Q: The target is the bacterial nucleoid-associated protein DSM19430T_32540.

Target sequence: MRGMNDMLRQAQQMQRKMTELQDQLGTRTVEATSGGGMVAVVCNGKQDILSIKIDPAAVDPSDVDMLQDLVLTAINEAIRQSKAMVEKEMGAITGGMKIPGLF

Starting minibinder: SELEEDIAELRQILRILKNLAEQPDSIANTFGSPGFLGFLRRYFGYAPELSALIEDFARAMDEIKAAHERARNQ

Here is the predicted structure of the unmutated complex.
């Protein structure tokens, strides 16, 4: 073979693994916290926010801005972790490709 | 013919790589690199039809990388 068939097989394997990962994104989750754990947010691989848990100690009716900042921080961190998780998994799939003469 | 088969196979390979590169931008940087494109040209670009597929792929990688840059810069 000229090596083209081997490269096609590897590309197809990567495609199948990527499809499998994408099918799992809704069930894979990350959790992020803010305020030392006073706010915890769970997000999935599609970046859906699944839950927000707030410790009553974080709730001060005279300082709603603090609570809003804690929640925003936890949400943004959860989304950031979700993106990083997905990118890392996708990079592992493509990093397995053997390219003759290049590496 | 053998050339016809190679054209069909290379087209399928490059379509798959392009689809993968549309994910996070690290993949587009790999498949659009001068080293990888040089490999494709050297090993698979022995006929004009194959070279045309490779050059279309190179342009697609540039467009995908540019799209990732725009999304990151918002």
């Amino acid at each position: 073979m000229r090596g083209m068939n081997d490269m096609l097989r590897q590309a197809q394997q990567m495609q199948r693994k990527m499809t499998e990962l994408q099918d799992q994104l809704g069930t894979r989750t990350v959790e992020a916290t803010s305020g030392g754990g006073m706010v915890a947010v769970v997000c999935n691989g599609k970046q859906d926010i699944l839950s927000i848990k707030i410790d009553p100690a974080a709730v001060d009716p005279s300082d709603v801005d603090m609570l809003q900042d804690l929640v925003l921080t936890a949400i943004n961190e959860a989304i950031r972790q979700s993106k990083a998780m997905v990118e890392k998994e996708m990079g592992a799939i493509t990093g397995g490709m053997k390219i003759p003469g290049l590496f | 013919s053998e050339l016809e088969e190679d054209i069909a196979e290379l087209r399928q390979i490059l379509r798959i790589l392009k689809n993968l590169a549309e994910q996070p931008d690290s993949i587009a940087n790999t498949f659009g690199s001068p080293g990888f494109l040089g490999f494709l040209r050297r090993y698979f670009g022995y006929a004009p039809e194959l070279s045309a597929l490779i050059e279309d792929f190179a342009r697609a990688m540039d467009e995908i990388k540019a799209a990732h840059e725009r999304a990151r810069n918002q």

A: All structures and binding effects here are computed, and confirming them would take experiments.

Q: What does E9T do in the binder's first helix?

A: The modelled interface improves greatly. E9 touches only target M4, whereas T9 also reaches L8. A small, uncharged side chain probably suits these greasy neighbours better than a carboxylate. This mutant becomes the running best.

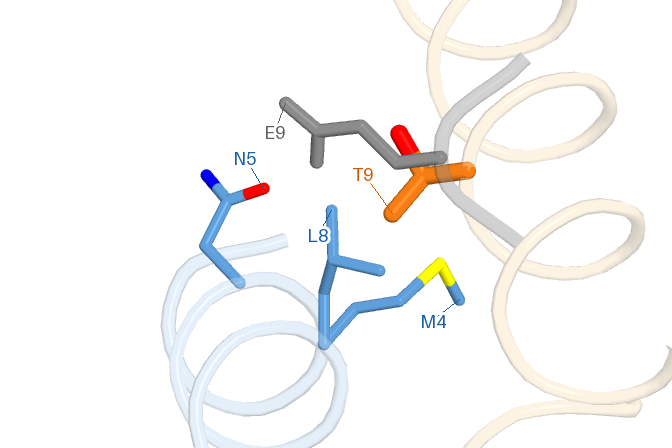
E9T beside target M4, N5 and L8, with the old side chain gray, the new orange and target residues blue. These views use one predicted model apiece and draw its polar contacts as dashes; only those that persist from model to model count as bonds in the text.

Q: What about adding E2D, I13S and F44R?

A: The result is a far poorer predicted binder, with no reliable pose. In the running best, binder E2 only grazes target M1, but I13 in helix 1 and F44 in helix 3 both lie against target M4 and M7. Making them polar plausibly spoils that patch, though the mutations aren't separated.

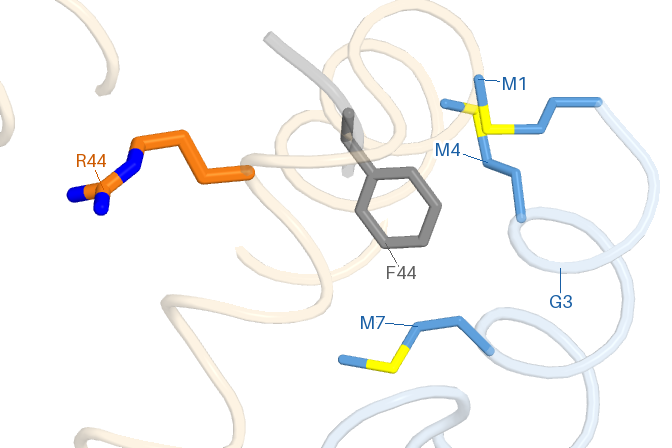
F44R overlaid on the earlier pose, near target M1, G3, M4 and M7.

Q: And Q12E, P24S and D25E together?

A: The predicted effect is positive, and all three carry forward. Loop residue S24 keeps proline's contact with target M90 and hydrogen-bonds to E87, as does the binder's S26 backbone now. Binder F36 gains target M97, and Y43 gains P100. Binder positions 12 and 25 keep their contacts, so serine may be responsible, but it isn't tested alone.

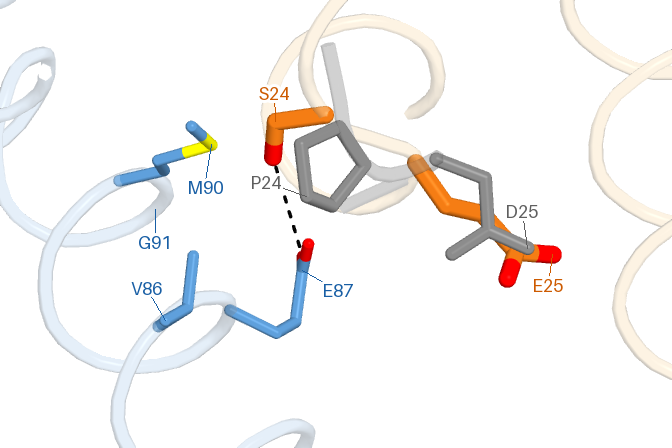
P24S and D25E beside target V86, E87, M90 and G91.

Q: How does L17Y in helix 1 fare?

A: Predicted binding is about the same, so leucine stays. Tyrosine firms up marginal contacts with target M7, A11 and M14 and adds M97. However, binder F31 loses target M14 and F36 loses M7, which may cancel the gain.

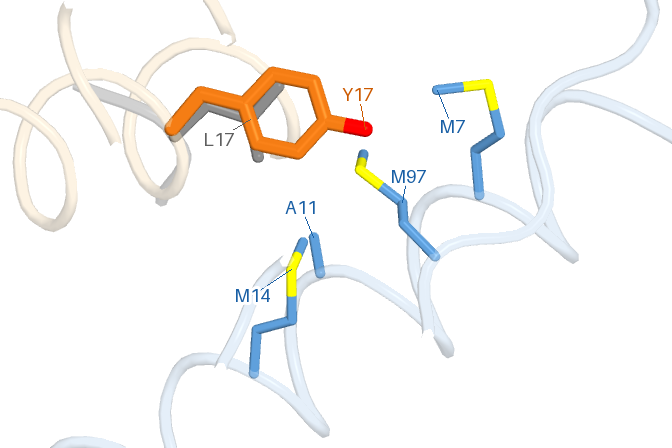
L17Y among target M7, A11, M14 and M97.

Q: What happens with I13R, L20F and F44L?

A: The modelled interface deteriorates sharply, leaving no trustworthy pose. Binder I13 normally meets target M4, M7 and L8, an unlikely home for a charge. Reshaping binder L20, against target M14 and M18, or binder F44 could also disturb the fit.

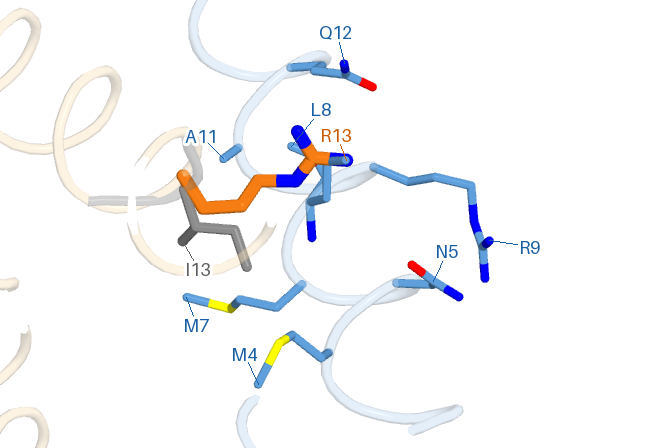
I13R overlaid on the earlier pose, near target M4, M7, L8 and A11.

Q: What of Q23M, S24E and Y46F?

A: They are computed to be highly unfavorable, and the binder's placement becomes uncertain. They replace the side chains that hydrogen-bond to target Q22 and E87, and binder E24 might repel E87. Binder loop residue Y46, which touches target M1, also loses its hydroxyl.

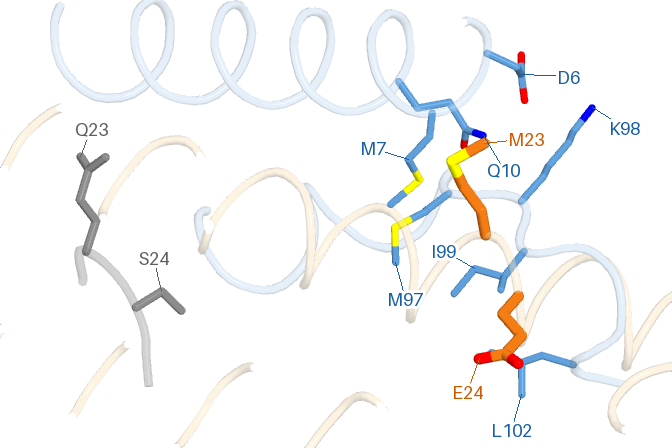
Q23M and S24E overlaid on the earlier pose, with target M7, Q10, M97 and I99.

Q: And F39L alone, in helix 3?

A: This is a much poorer predicted binder, without a dependable pose. Binder F39 rests on I99 and P100 in a target loop. Leucine is hydrophobic too, so the ring's size or flat face seems to matter.

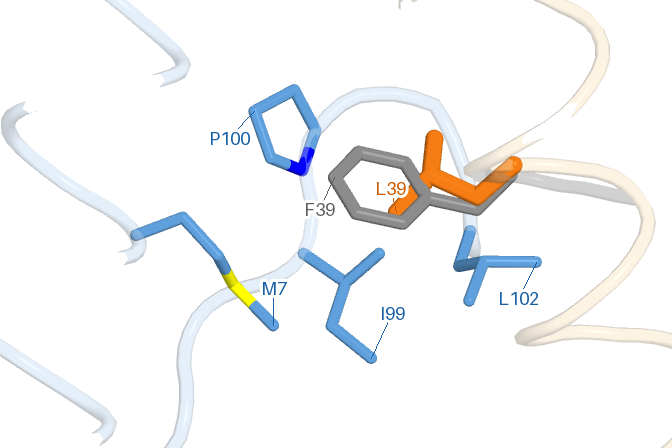
F39L overlaid on the earlier pose, near target M7, I99, P100 and L102.

Q: What does K65Q do in helix 4?

A: The predicted effect is neutral, and lysine stays. Neither side chain touches the target consistently.

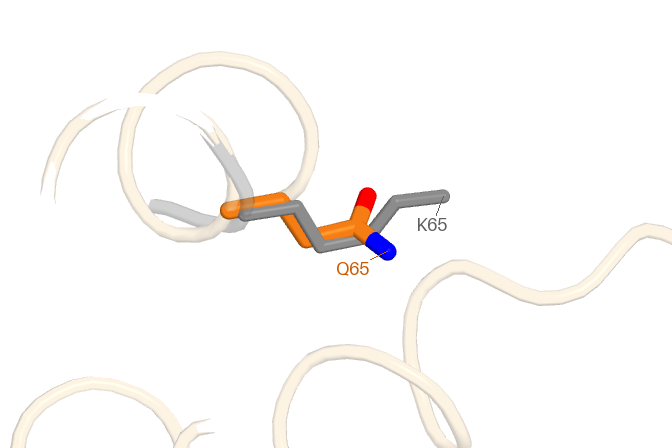
K65Q, with no target residue close enough to draw.

Q: How about reversing a charge with E25K?

A: The modelled interface holds steady, and E25 is retained. Either residue at this helix 2 position only brushes target E87, and the opposite charge brings no evident benefit.

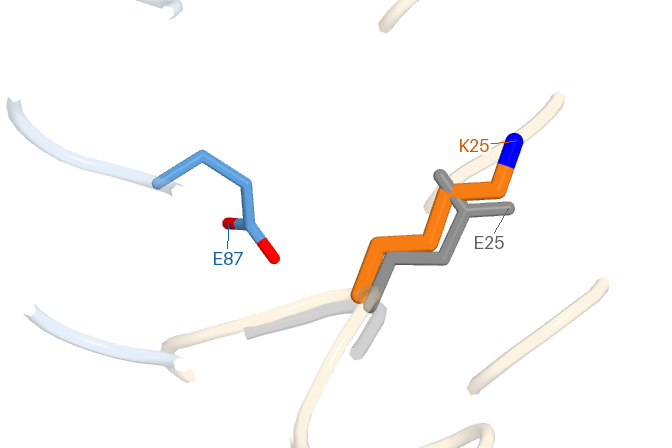
E25K beside target E87.

Q: What comes of Q23M, S24H and S26R?

A: The combination is computed to be very unfavorable, and no pose is well supported. These positions span the turn from helix 1 into helix 2. In the running best, Q23 hydrogen-bonds to target Q22, while S24 and the S26 backbone bond to target E87. Bulkier side chains may upset that arrangement. This mutant shares Q23M and the loss of S24 with the one containing S24E, so neither change can be singled out.

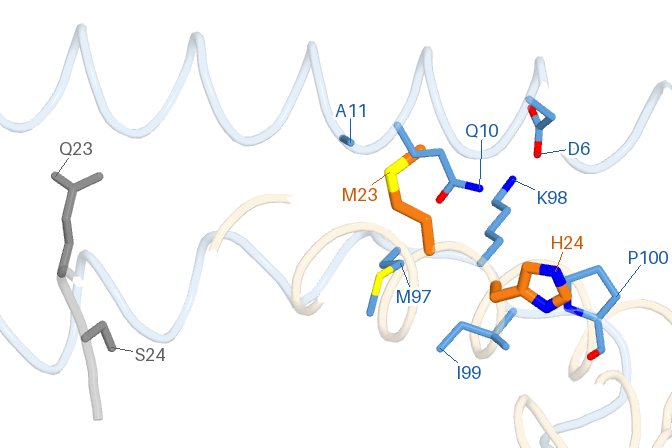
Q23M and S24H overlaid on the earlier pose, with target Q10, A11, M97 and I99.

Q: What if E25M, F39A and F44D are combined?

A: The predicted effect is strongly negative, with no convincing bound arrangement. Binder position 25 is peripheral, so the likelier cause is losing two rings, one covering target I99 and P100, the other M1, G3, M4 and M7. Alanine offers even less surface than leucine at position 39, and aspartate brings a charge to a nonpolar patch.

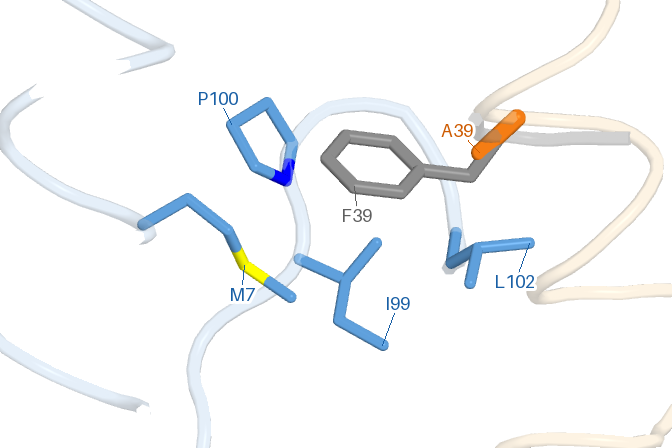
F39A overlaid on the earlier pose, near target M7, I99, P100 and L102.

Q: How do I16L, S26M and R42T compare?

A: The predicted effect is roughly neutral, and none is kept. In helix 1, L16 retains isoleucine's contacts with target A11 and Q15 and adds Q12. Binder M26 trades the backbone hydrogen bond for packing against target E87 and G91, while T42 in helix 3 gives up arginine's faint touch on target G101. Elsewhere, binder N19 gains a hydrogen bond to target Q15, and Y43 loses P100. These small gains and losses may offset one another.

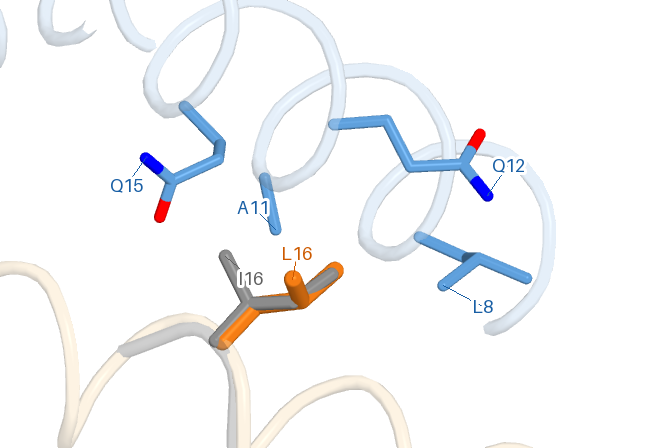
I16L beside target L8, A11, Q12 and Q15.

Q: What about T30M in helix 2?

A: The modelled interface deteriorates badly. Threonine lightly touches target T94, whereas methionine just reaches L102, and neighbouring binder F31 loses target M97. The longer side chain may crowd that ring's packing, but such modest contact changes don't fully explain so large an effect.

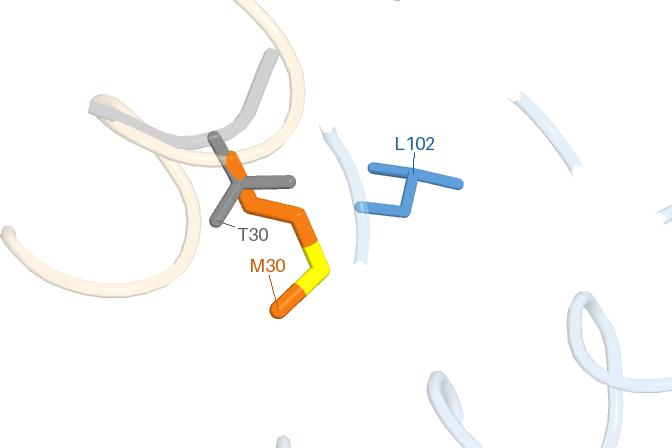
T30M near target L102, with the old binder overlaid on the new pose.

Q: And F39H?

A: It makes a far poorer predicted binder, which sits on the target differently. Histidine lies against target L102 instead of I99 and P100. Taken with F39L, this suggests that neither a smaller, more polar ring nor an aliphatic side chain can replace phenylalanine's broad nonpolar face.

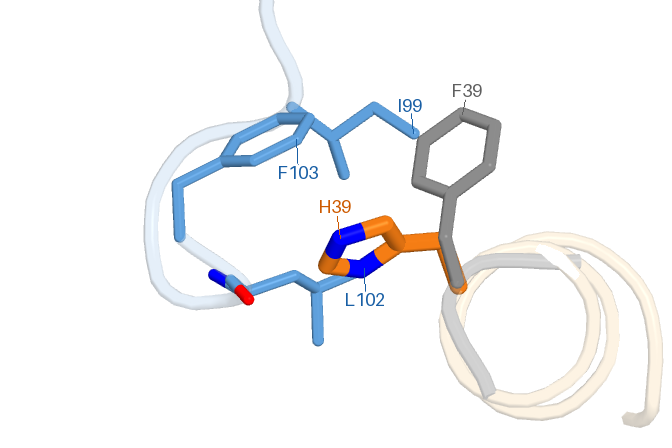
F39H near target I99, L102 and F103, with the old binder overlaid on the new pose.

Q: What does F31L do in helix 2?

A: The mutation is computed to be strongly unfavorable. Phenylalanine bridges target M14, T94 and M97, whereas leucine only skims M90. Binder F36 also loses target M7, and F44 loses M1. The ring therefore appears to help seat helix 3, besides making its own contacts.

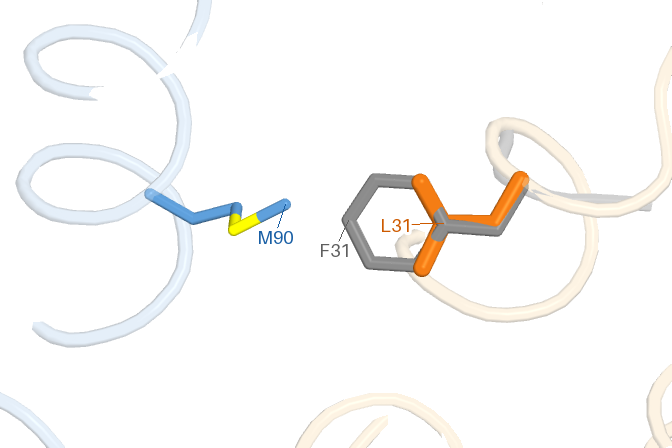
F31L near target M90, with the old binder overlaid on the new pose.

Q: How does Q23K fare, at the end of helix 1?

A: Predicted binding is essentially unchanged, so glutamine stays. Lysine still lies against target M18 and Q22 but lacks the hydrogen bond to Q22, and binder Y43 loses target P100. That hydrogen bond seems dispensable, at least when another long polar side chain fills the space.

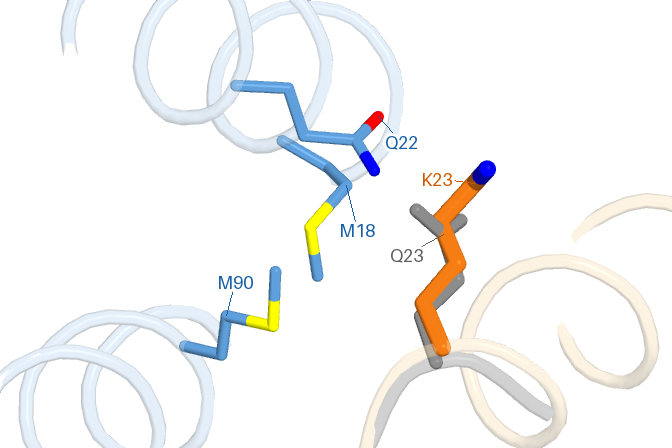
Q23K beside target M18, Q22 and M90.

Q: Which design is best overall?

A: The one carrying E9T, Q12E, P24S and D25E. It is a far better predicted binder than the start, and its interface is modelled with confidence.

Final minibinder: SELEEDIATLREILRILKNLAEQSESIANTFGSPGFLGFLRRYFGYAPELSALIEDFARAMDEIKAAHERARNQ

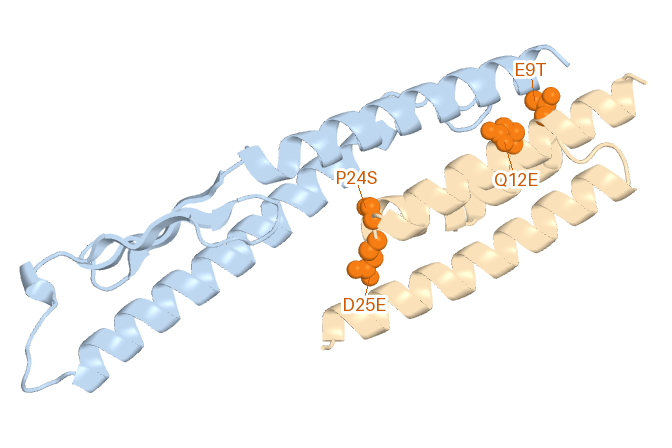
The whole final complex, with the target pale blue, the binder pale orange and the side chains that differ from the start as orange spheres.

Q: So what does this target want from a binder?

A: The predictions favor a well-fitted hydrophobic face against its methionine-rich surface. Along binder helix 1, L10, I13, I16 and L20 follow the target helix from M4 to M18, and threonine is preferred to glutamate at position 9. Binder phenylalanines supply the rest of the core: F31 on target M14, T94 and M97, F36 on M7, M97 and I99, F39 on I99 and P100, and F44 on the N-terminal methionines. The case for keeping the ring is clearest at 31 and 39, where single mutations isolate it.

At the edge, the models favor a set of mutations that includes a small hydrogen-bond donor, S24, facing target E87. Binder positions 25 and 65 tolerate the single swaps tried, as do tyrosine at 17 and lysine at 23, without gain. The predictions argue against smaller side chains at 31 or 39 and against methionine at 30. On the less direct evidence of combined mutations, they also disfavor polar or charged residues at 13 and 44, and larger ones at 24.